# A nanobody against a Salinibacter ruber helix-turn-helix protein

The starting nanobody meets its target, a helix-turn-helix domain protein from Salinibacter ruber, with all three CDR loops. Every structure and binding effect described here is computed, not measured.

Target sequence: MITGPLVPGLLTFLPSPTETMNTDITESSGNVFRDLGFDGGEAESLRVRARLMAPLERFLRKQGITQAEAADGLDTTQARISALMNGKIQAFSIDALINMLDRAGLEVDVNVRPKNT

Starting nanobody: EVQLVESGGGLVQPGGSLRLSCAASGVTGSIKKMGWFRQAPGKGREFVATHEKYLNGGRTNYADSVKGRFTISRDNAGNSVYLQMNSLRAEDTAVYYCLFSVRLNPNTPERVDYWGQGTQVTVSS

Computed backbone of the complex, before any changes:
């Protein structure tokens, strides 16, 4: 049984699309990347990056600007904006995403809590 | 050739105001940061104010000594930067330099800094 909602746009962020549509669904761990077989630390990193990328992508789409204009405004290259808009999660570090969010005028809050069990 | 032309300096009484301008010509890249620095006699060059380009507008920063009195701004074309200086004090006396930091190649992160020749501001009764 699949539990919890997917992040909007998450399907564009999934790094390994093969076989996902025909296999039995195992119990969700609350992290879709772990369910796809990524190791714990990597799965957490991908989850955090996806959570940072989704609002940035949505914000840029609302601006009605070209990818070249977005690249200039976020102080990056057009190739990097294209990767962002195509959900290439593994192409970005958390640092790069935070810097781009800052230049987009988006504030990031971080909460850390103990894992259950 | 990139040239930065400063103007607006001069002699003013304490409590007075001046507006500095700096216009860039020949820039072939993207101007990412504009700013003002100053150098008083016998001192090193010190930061006054910057405007850094963001997606919507920009981010300004000020030295603590000028906050609330000085305002940095730019024109819509982005080739000129201004410094409105209000409530001037004797300690604001200095040569003021403009700075443009430019990204020459859109595919690399490298920036080149261009400096103006300086304009004298003297605050004296």
């Amino acid at each position: 049984m699949i539990t919890g909602p997917l992040v909007p746009g998450l399907l564009t962020f999934l790094p390994s699309p093969t076989e996902t549509m025909n296999t039995d669904i195992t119990e969700s761990s609350g992290n879709v990347f772990r369910d796809l077989g990524f190791d714990g630390g990597e799965a957490e990193s991908l989850r955090v990056r996806a959570r940072l990328m989704a609002p940035l992508e949505r914000f840029l789409r609302k601006q009605g600007i070209t990818q070249a204009e977005a690249a200039d405004g976020l102080d990056t290259t057009q190739a990097r904006i294209s990767a962002l808009m195509n959900g290439k999660i593994q192409a970005f570090s958390i640092d790069a995403l935070i810097n781009m969010l800052d230049r987009a005028g988006l504030e990031v809050d971080v909460n850390v809590r103990p894992k259950n069990t | 050739e990139v040239q930065l032309v400063e103007s607006g300096g001069g002699l003013v009484q304490p409590g007075g105001s001046l507006r500095l301008s700096c216009a860039a010509s020949g820039v072939t890249g993207s101007i990412k940061k504009m700013g003002w620095f100053r150098q008083a006699p016998g001192k090193g060059r010190e930061f006054v104010a910057t405007h850094e380009k963001y997606l919507n507008g920009g981010r300004t920063n000020y030295a603590d000594s000028v906050k609330g009195r000085f305002t940095i701004s730019r024109d819509n074309a982005g080739n000129s930067v201004y410094l409105q200086m209000n409530s001037l004090r004797a300690e604001d006396t200095a040569v003021y330099y403009c700075l443009f930091s430019v990204r020459l190649n859109p595919n690399t992160p490298e920036r080149v800094d261009y400096w103006g020749q300086g304009t004298q501001v003297t605050v004296s009764s």

Residues are numbered sequentially along each chain, without an antibody numbering scheme.

In CDR1, binder Ser30 hydrogen-bonds to target Asp72, and binder Lys32 forms a salt bridge with it. In CDR2, Glu52 pairs with target Arg103, Lys53 pairs with target Asp72, and Tyr54 lies against target Asp102 and Arg103. Binder Leu55 rests on target Phe59, Gly73 and Leu74, while binder Asn56 hydrogen-bonds to target Gln63. In CDR3, the binder's own Arg103 and Arg111 both form salt bridges with target Asp75.

## CDR2 and the surface around target Phe59 and Arg103

The first trial makes Tyr54Asn in CDR2, and predicted binding is unchanged. The smaller side chain still touches target Arg103 but gives up the hydrogen bond and packing with target Asp102. Binder Asn56 trades its bond to target Gln63 for contact with Gly105, which may partly compensate. The starting design remains the current lead.

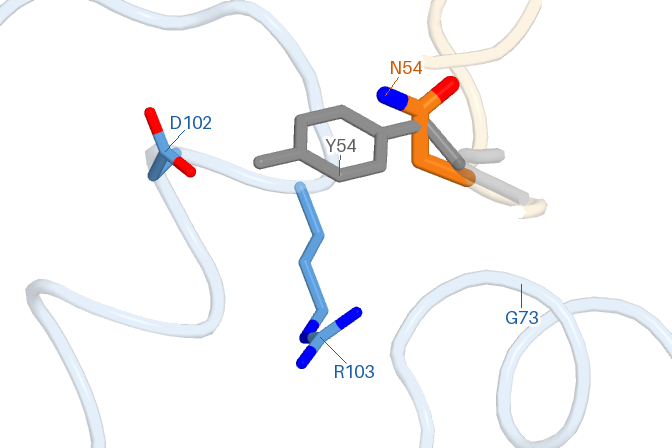
Tyr54Asn beside target Gly73, Asp102 and Arg103, with the old side chain in gray, the new one in orange and target residues in blue. Throughout, dashed lines are the polar contacts of just the one model drawn; the text goes by what most predictions agree on, which may be fewer bonds.

With Ser30Glu/Leu55Ile/Asn56Asp, predicted binding is sharply reduced. The variant finds no reliable placement, so its contacts cannot be read. Glutamate puts a negative charge where serine bonded to acidic target Asp72, and isoleucine reshapes a well-packed side chain, but none of the three mutations can be singled out.

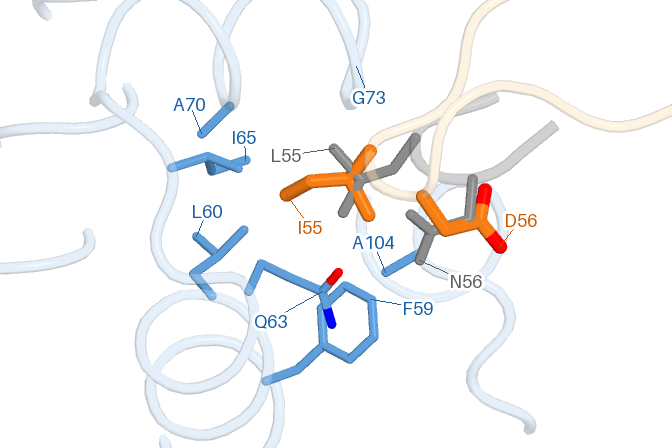
Leu55Ile and Asn56Asp near target Phe59, Gln63, Ile65 and Gly73.

Asn56Val alone improves predicted binding. The hydrogen bond to target Gln63 gives way to packing against target Phe59, Ala104 and Gly105, plus a backbone-to-backbone hydrogen bond with target Arg103. A compact nonpolar group seems to suit this patch, outweighing a few contacts lost by other binder residues. This variant becomes the current lead.

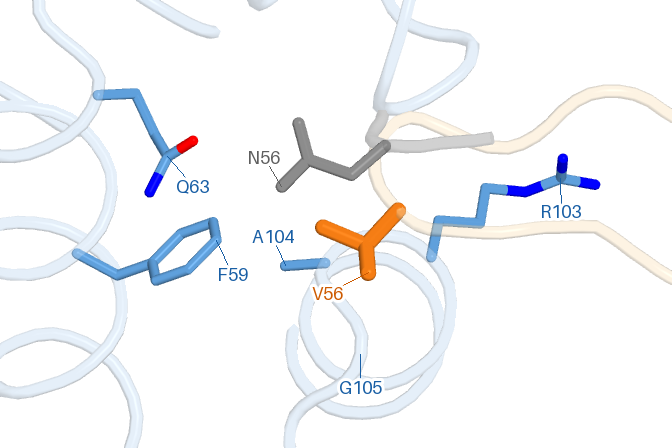
Asn56Val among target Phe59, Gln63, Arg103, Ala104 and Gly105.

## CDR2, CDR3 and the stretch from target Ala71 to Gln78

Val56Asn/Pro106Thr/Asn107Ser leaves predicted binding unchanged. Binder Asn56 turns from the nonpolar patch toward target Asp102 and Arg103. In CDR3, Thr106 gains packing with target Ala71 and Asp72 and a backbone bond to Gln78, while Ser107 only grazes the target. Gains and losses may cancel, and the mutations are not kept.

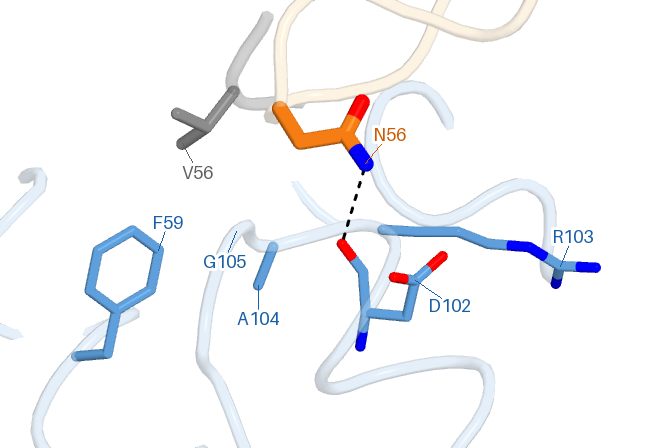
Val56Asn with target Phe59, Asp102, Arg103, Ala104 and Gly105.

Next is Asn107Tyr, and predicted binding stays level. The asparagine only brushed target Thr77 and Gln78, whereas the ring lies against Gln78. This extra contact apparently adds little, and Asn107 stays.

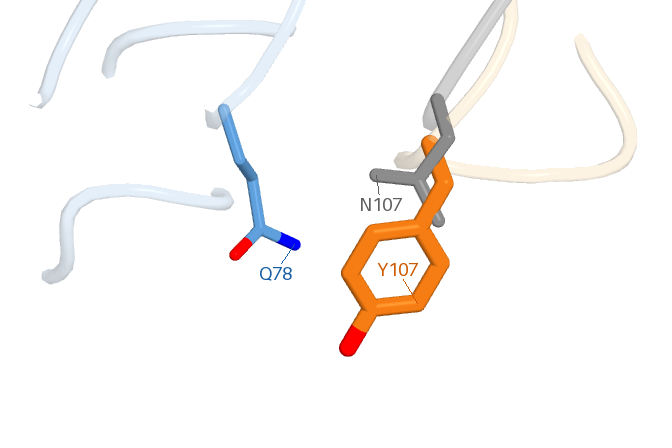
Asn107Tyr next to target Gln78.

Leu55Asp greatly reduces predicted binding, and no dependable complex emerges. In the current lead, this leucine nestles against target Ile65, Gly73 and Leu74, with backbone bonds to target Gly73 and Arg103. Aspartate probably loses that hydrophobic fit and pays to bury a charge.

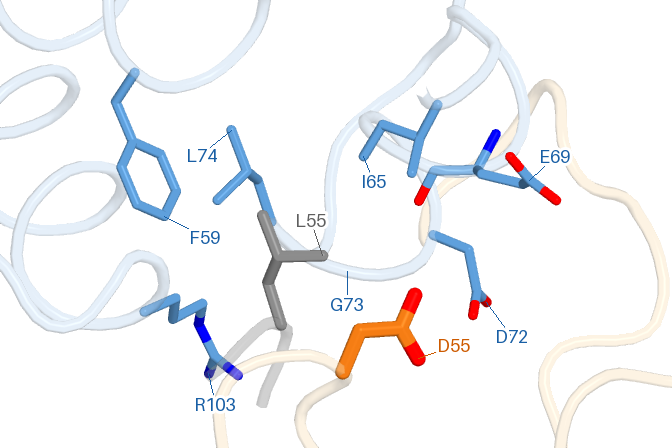
Leu55Asp, laid onto the earlier design's pose, near target Phe59, Ile65, Gly73 and Leu74.

On its own, Pro106Thr improves predicted binding. Proline only skimmed target Thr76, Thr77 and Gln78. Threonine fits against target Ala71 and Asp72 and makes two hydrogen bonds with Gln78, one between backbones. It supplies a hydroxyl and a backbone NH that proline lacks, which plausibly explains the gain. The current lead now carries Val56 and Thr106.

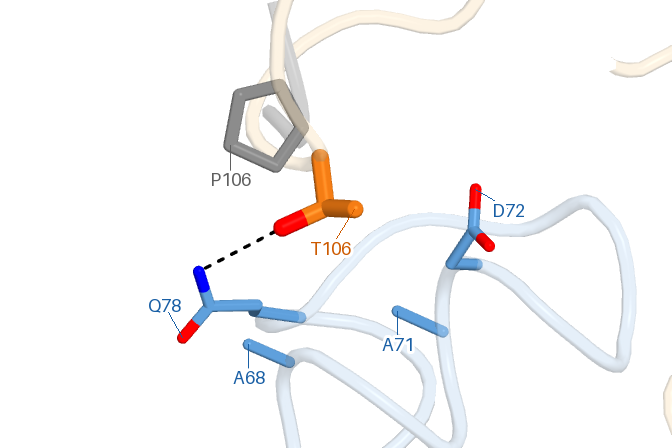
Pro106Thr with target Ala68, Ala71, Asp72 and Gln78.

## Positions across the three loops

Tyr54Asn is tried again on the current lead, and predicted binding is strongly reduced. The tyrosine lay against target Arg103, and the variant has no trustworthy pose. The same mutation was neutral in the starting design, so its cost depends on the surrounding sequence in a way the contacts do not explain.

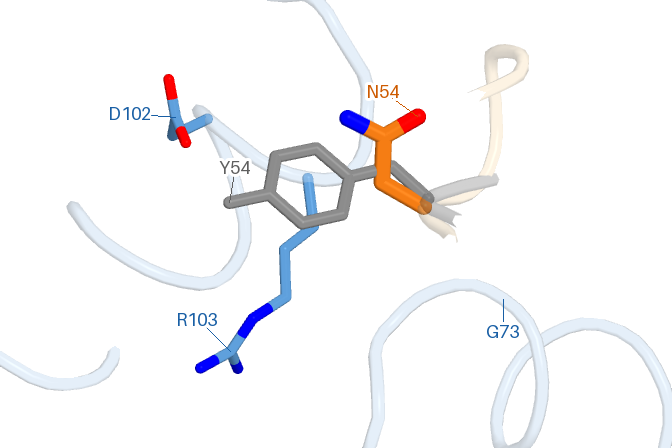
Tyr54Asn near target Gly73, Asp102 and Arg103.

For Ser30Arg/Lys32Gln/Val56Ala, predicted binding falls steeply, with no settled binding mode. The mutations alter both CDR1 partners of target Asp72 and shrink the side chain touching target Ala104 and Gly105. Losing the lysine's salt bridge could matter, but the effects cannot be separated.

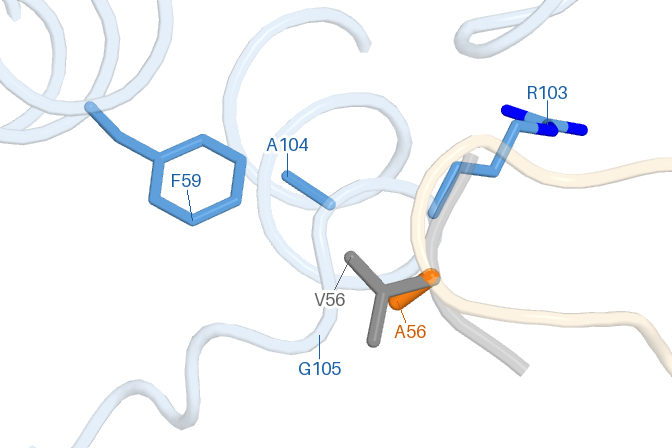
Val56Ala beside target Phe59, Arg103, Ala104 and Gly105.

Ser30Val/Leu55Phe/Pro109Glu also reduces predicted binding by a wide margin, leaving the placement uncertain. Valine cannot replace the serine's hydrogen bond to target Asp72, phenylalanine may crowd the leucine's site, and glutamate adds a charge near target Thr77. Any of these could contribute.

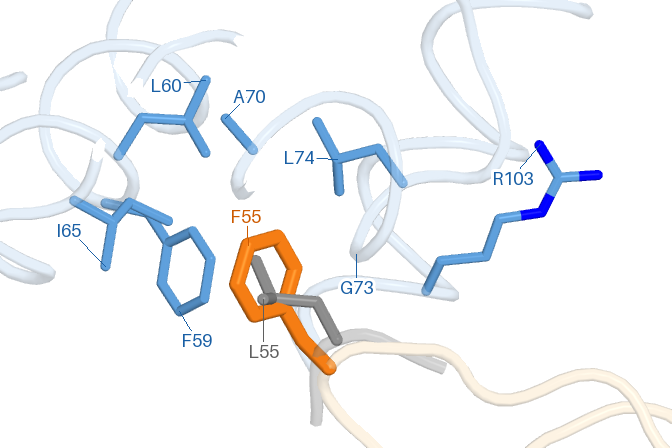
Leu55Phe among target Phe59, Ile65, Gly73 and Leu74.

## CDR3 and the target loop at Asp75

After Asn105Ser in CDR3, predicted binding is unchanged. Neither side chain makes lasting contact with the target, and the current lead is retained.

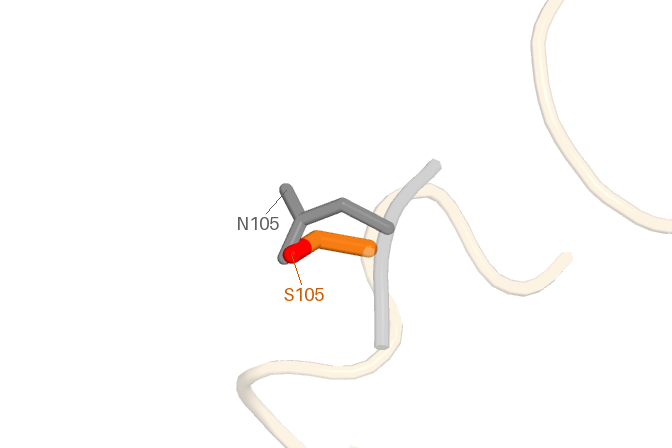
Asn105Ser, with no target residue close enough to be drawn.

Pro109Thr/Arg111Lys/Val112Thr brings improved predicted binding. Binder Thr109 settles against target Thr76, where proline had only grazed Thr77. Lys111 preserves the salt bridge with target Asp75, and position 112 stays out of steady contact. Binder Thr106 loses its packing with target Asp72. The new Thr109 contact is a possible source of the gain, but no variant isolates it. All three mutations enter the current lead.

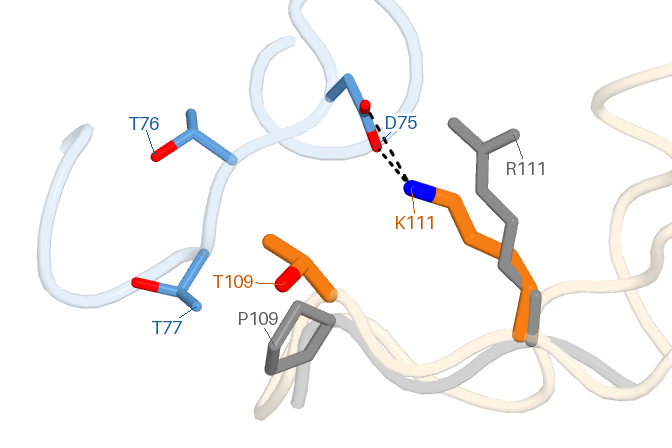
Pro109Thr and Arg111Lys beside target Asp75, Thr76 and Thr77.

## CDR2, CDR3 and the target's charged and nonpolar patches

Val56Phe reduces predicted binding. The ring reaches target Phe59 and Gln63 but loses the valine's contacts with target Ala104 and Gly105 and its backbone bond to target Arg103. Binder residues 53 to 55 gain contacts without making up the difference. Phenylalanine is probably too bulky to sit as valine does, and Val56 stays.

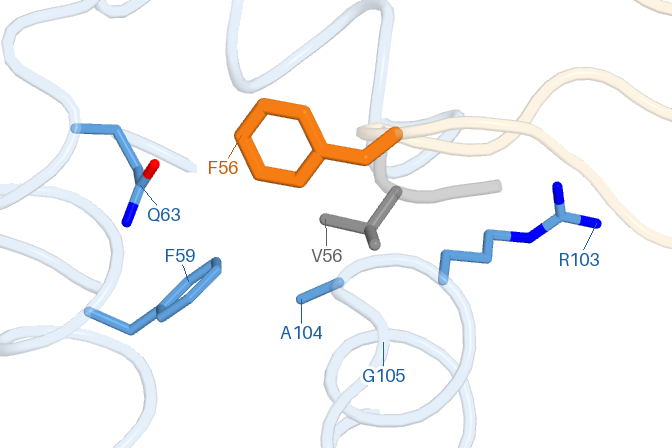
Val56Phe with target Phe59, Gln63, Arg103, Ala104 and Gly105.

When the binder takes Arg103Lys, predicted binding is reduced. Lysine keeps the hydrogen bonds to the backbone of target Ala71 and Thr76 but loses the salt bridge with Asp75. Arginine's longer, forked side chain can apparently serve all three partners at once, and it is retained.

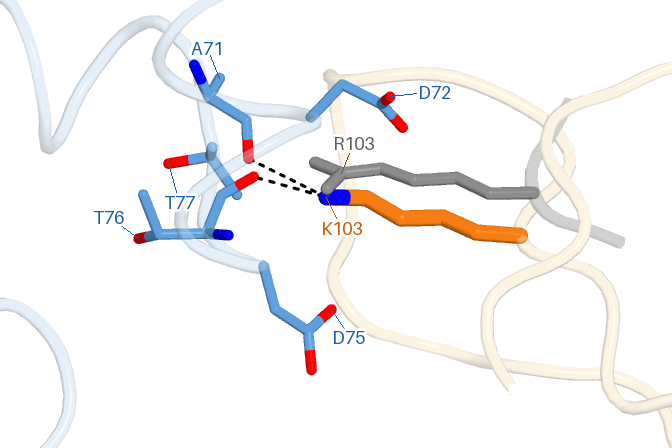
Binder Arg103Lys near target Ala71, Asp72, Asp75 and Thr76.

Glu52Gln/Tyr54Glu/Asn107Gln lowers predicted binding substantially. Binder Gln52 removes a like-charge pairing with target Asp75 but forfeits the salt bridge to target Arg103. Glu54 replaces ring packing with a negative charge beside target Asp102, while Gln107 remains peripheral. Binder Val56 also loses its backbone bond, although binder Arg59 gains a salt bridge to target Asp102. The CDR2 changes are the likelier causes, though neither is isolated here.

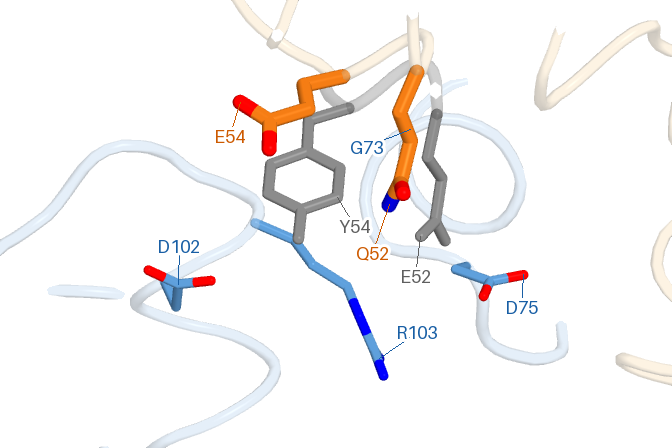
Tyr54Glu and Glu52Gln near target Gly73, Asp75, Asp102 and Arg103.

With Tyr54Trp, predicted binding is essentially unchanged. Tryptophan covers target Asp102 and Arg103 as tyrosine does, suggesting that either ring can do the job. The current lead keeps Tyr54.

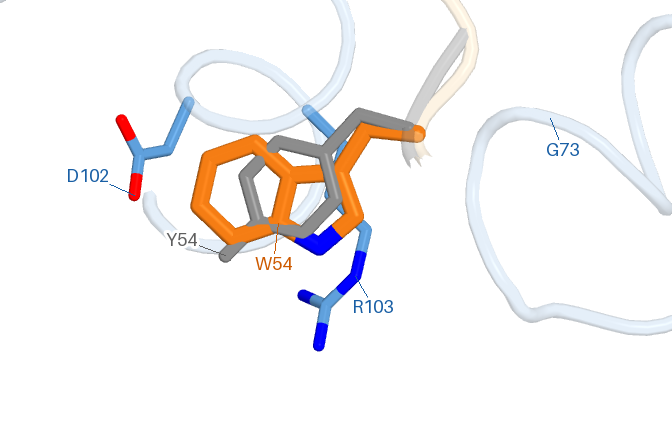
Tyr54Trp beside target Gly73, Asp102 and Arg103.

Tyr54Asp markedly reduces predicted binding. Aspartate still touches target Arg103 but no longer covers Asp102. Binder Leu55 loses its contact with target Ile65 and its backbone bond to Gly73, despite new contacts from binder Lys53. A short acidic group near target Asp102 seems to unsettle the loop, and the mutation is dropped.

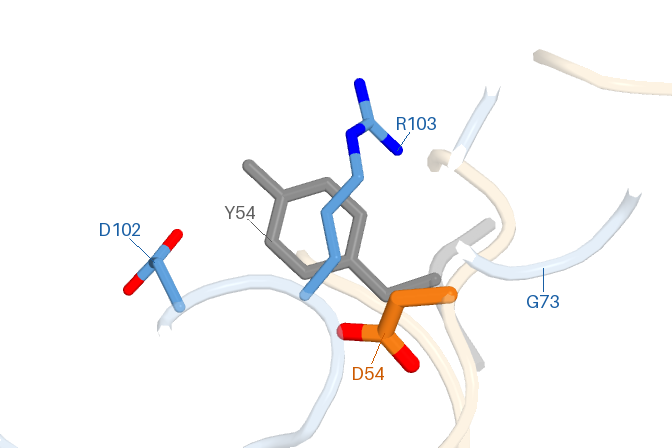
Tyr54Asp with target Gly73, Asp102 and Arg103.

## The whole interface

The best design carries Asn56Val/Pro106Thr/Pro109Thr/Arg111Lys/Val112Thr. Its predicted binding is greatly improved over the start, although the modelled interface is only moderately certain.

Final nanobody: EVQLVESGGGLVQPGGSLRLSCAASGVTGSIKKMGWFRQAPGKGREFVATHEKYLVGGRTNYADSVKGRFTISRDNAGNSVYLQMNSLRAEDTAVYYCLFSVRLNTNTTEKTDYWGQGTQVTVSS

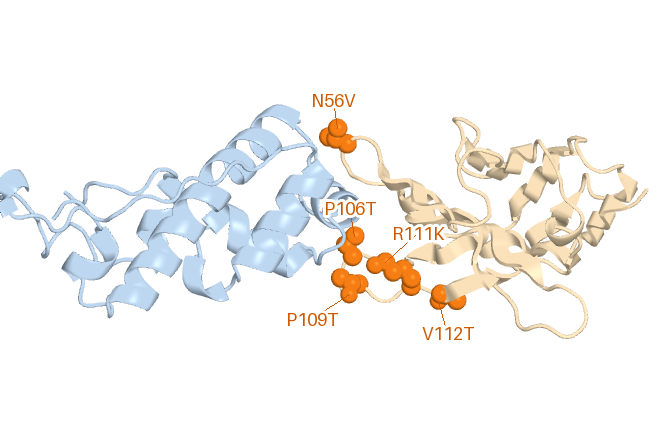
The final complex, with the target in pale blue, the binder in pale orange and side chains that differ from the start as orange spheres.

In CDR2, the predictions favor leucine at 55 against target Ile65, Gly73 and Leu74, and a compact nonpolar valine at 56 against target Phe59, Ala104 and Gly105. In this background, position 54 needs an aromatic ring over target Asp102 and Arg103.

Around that core, they favor polar and charged partners. Binder Arg103 and a positive residue at 111 engage target Asp75, and binder Thr106 hydrogen-bonds to target Gln78. Binder Thr109 against target Thr76 is supported only as part of a group. Binder Ser30 and Lys32 hold target Asp72, and binder Glu52 pairs with target Arg103, though none of these was changed alone. Binder positions 105 and 107 appear tolerant but offered no gain.

The predictions argue against acidic side chains at binder positions 54 and 55, asparagine at 54 in the optimized background, a bulky ring at 56, and lysine in place of the binder's Arg103.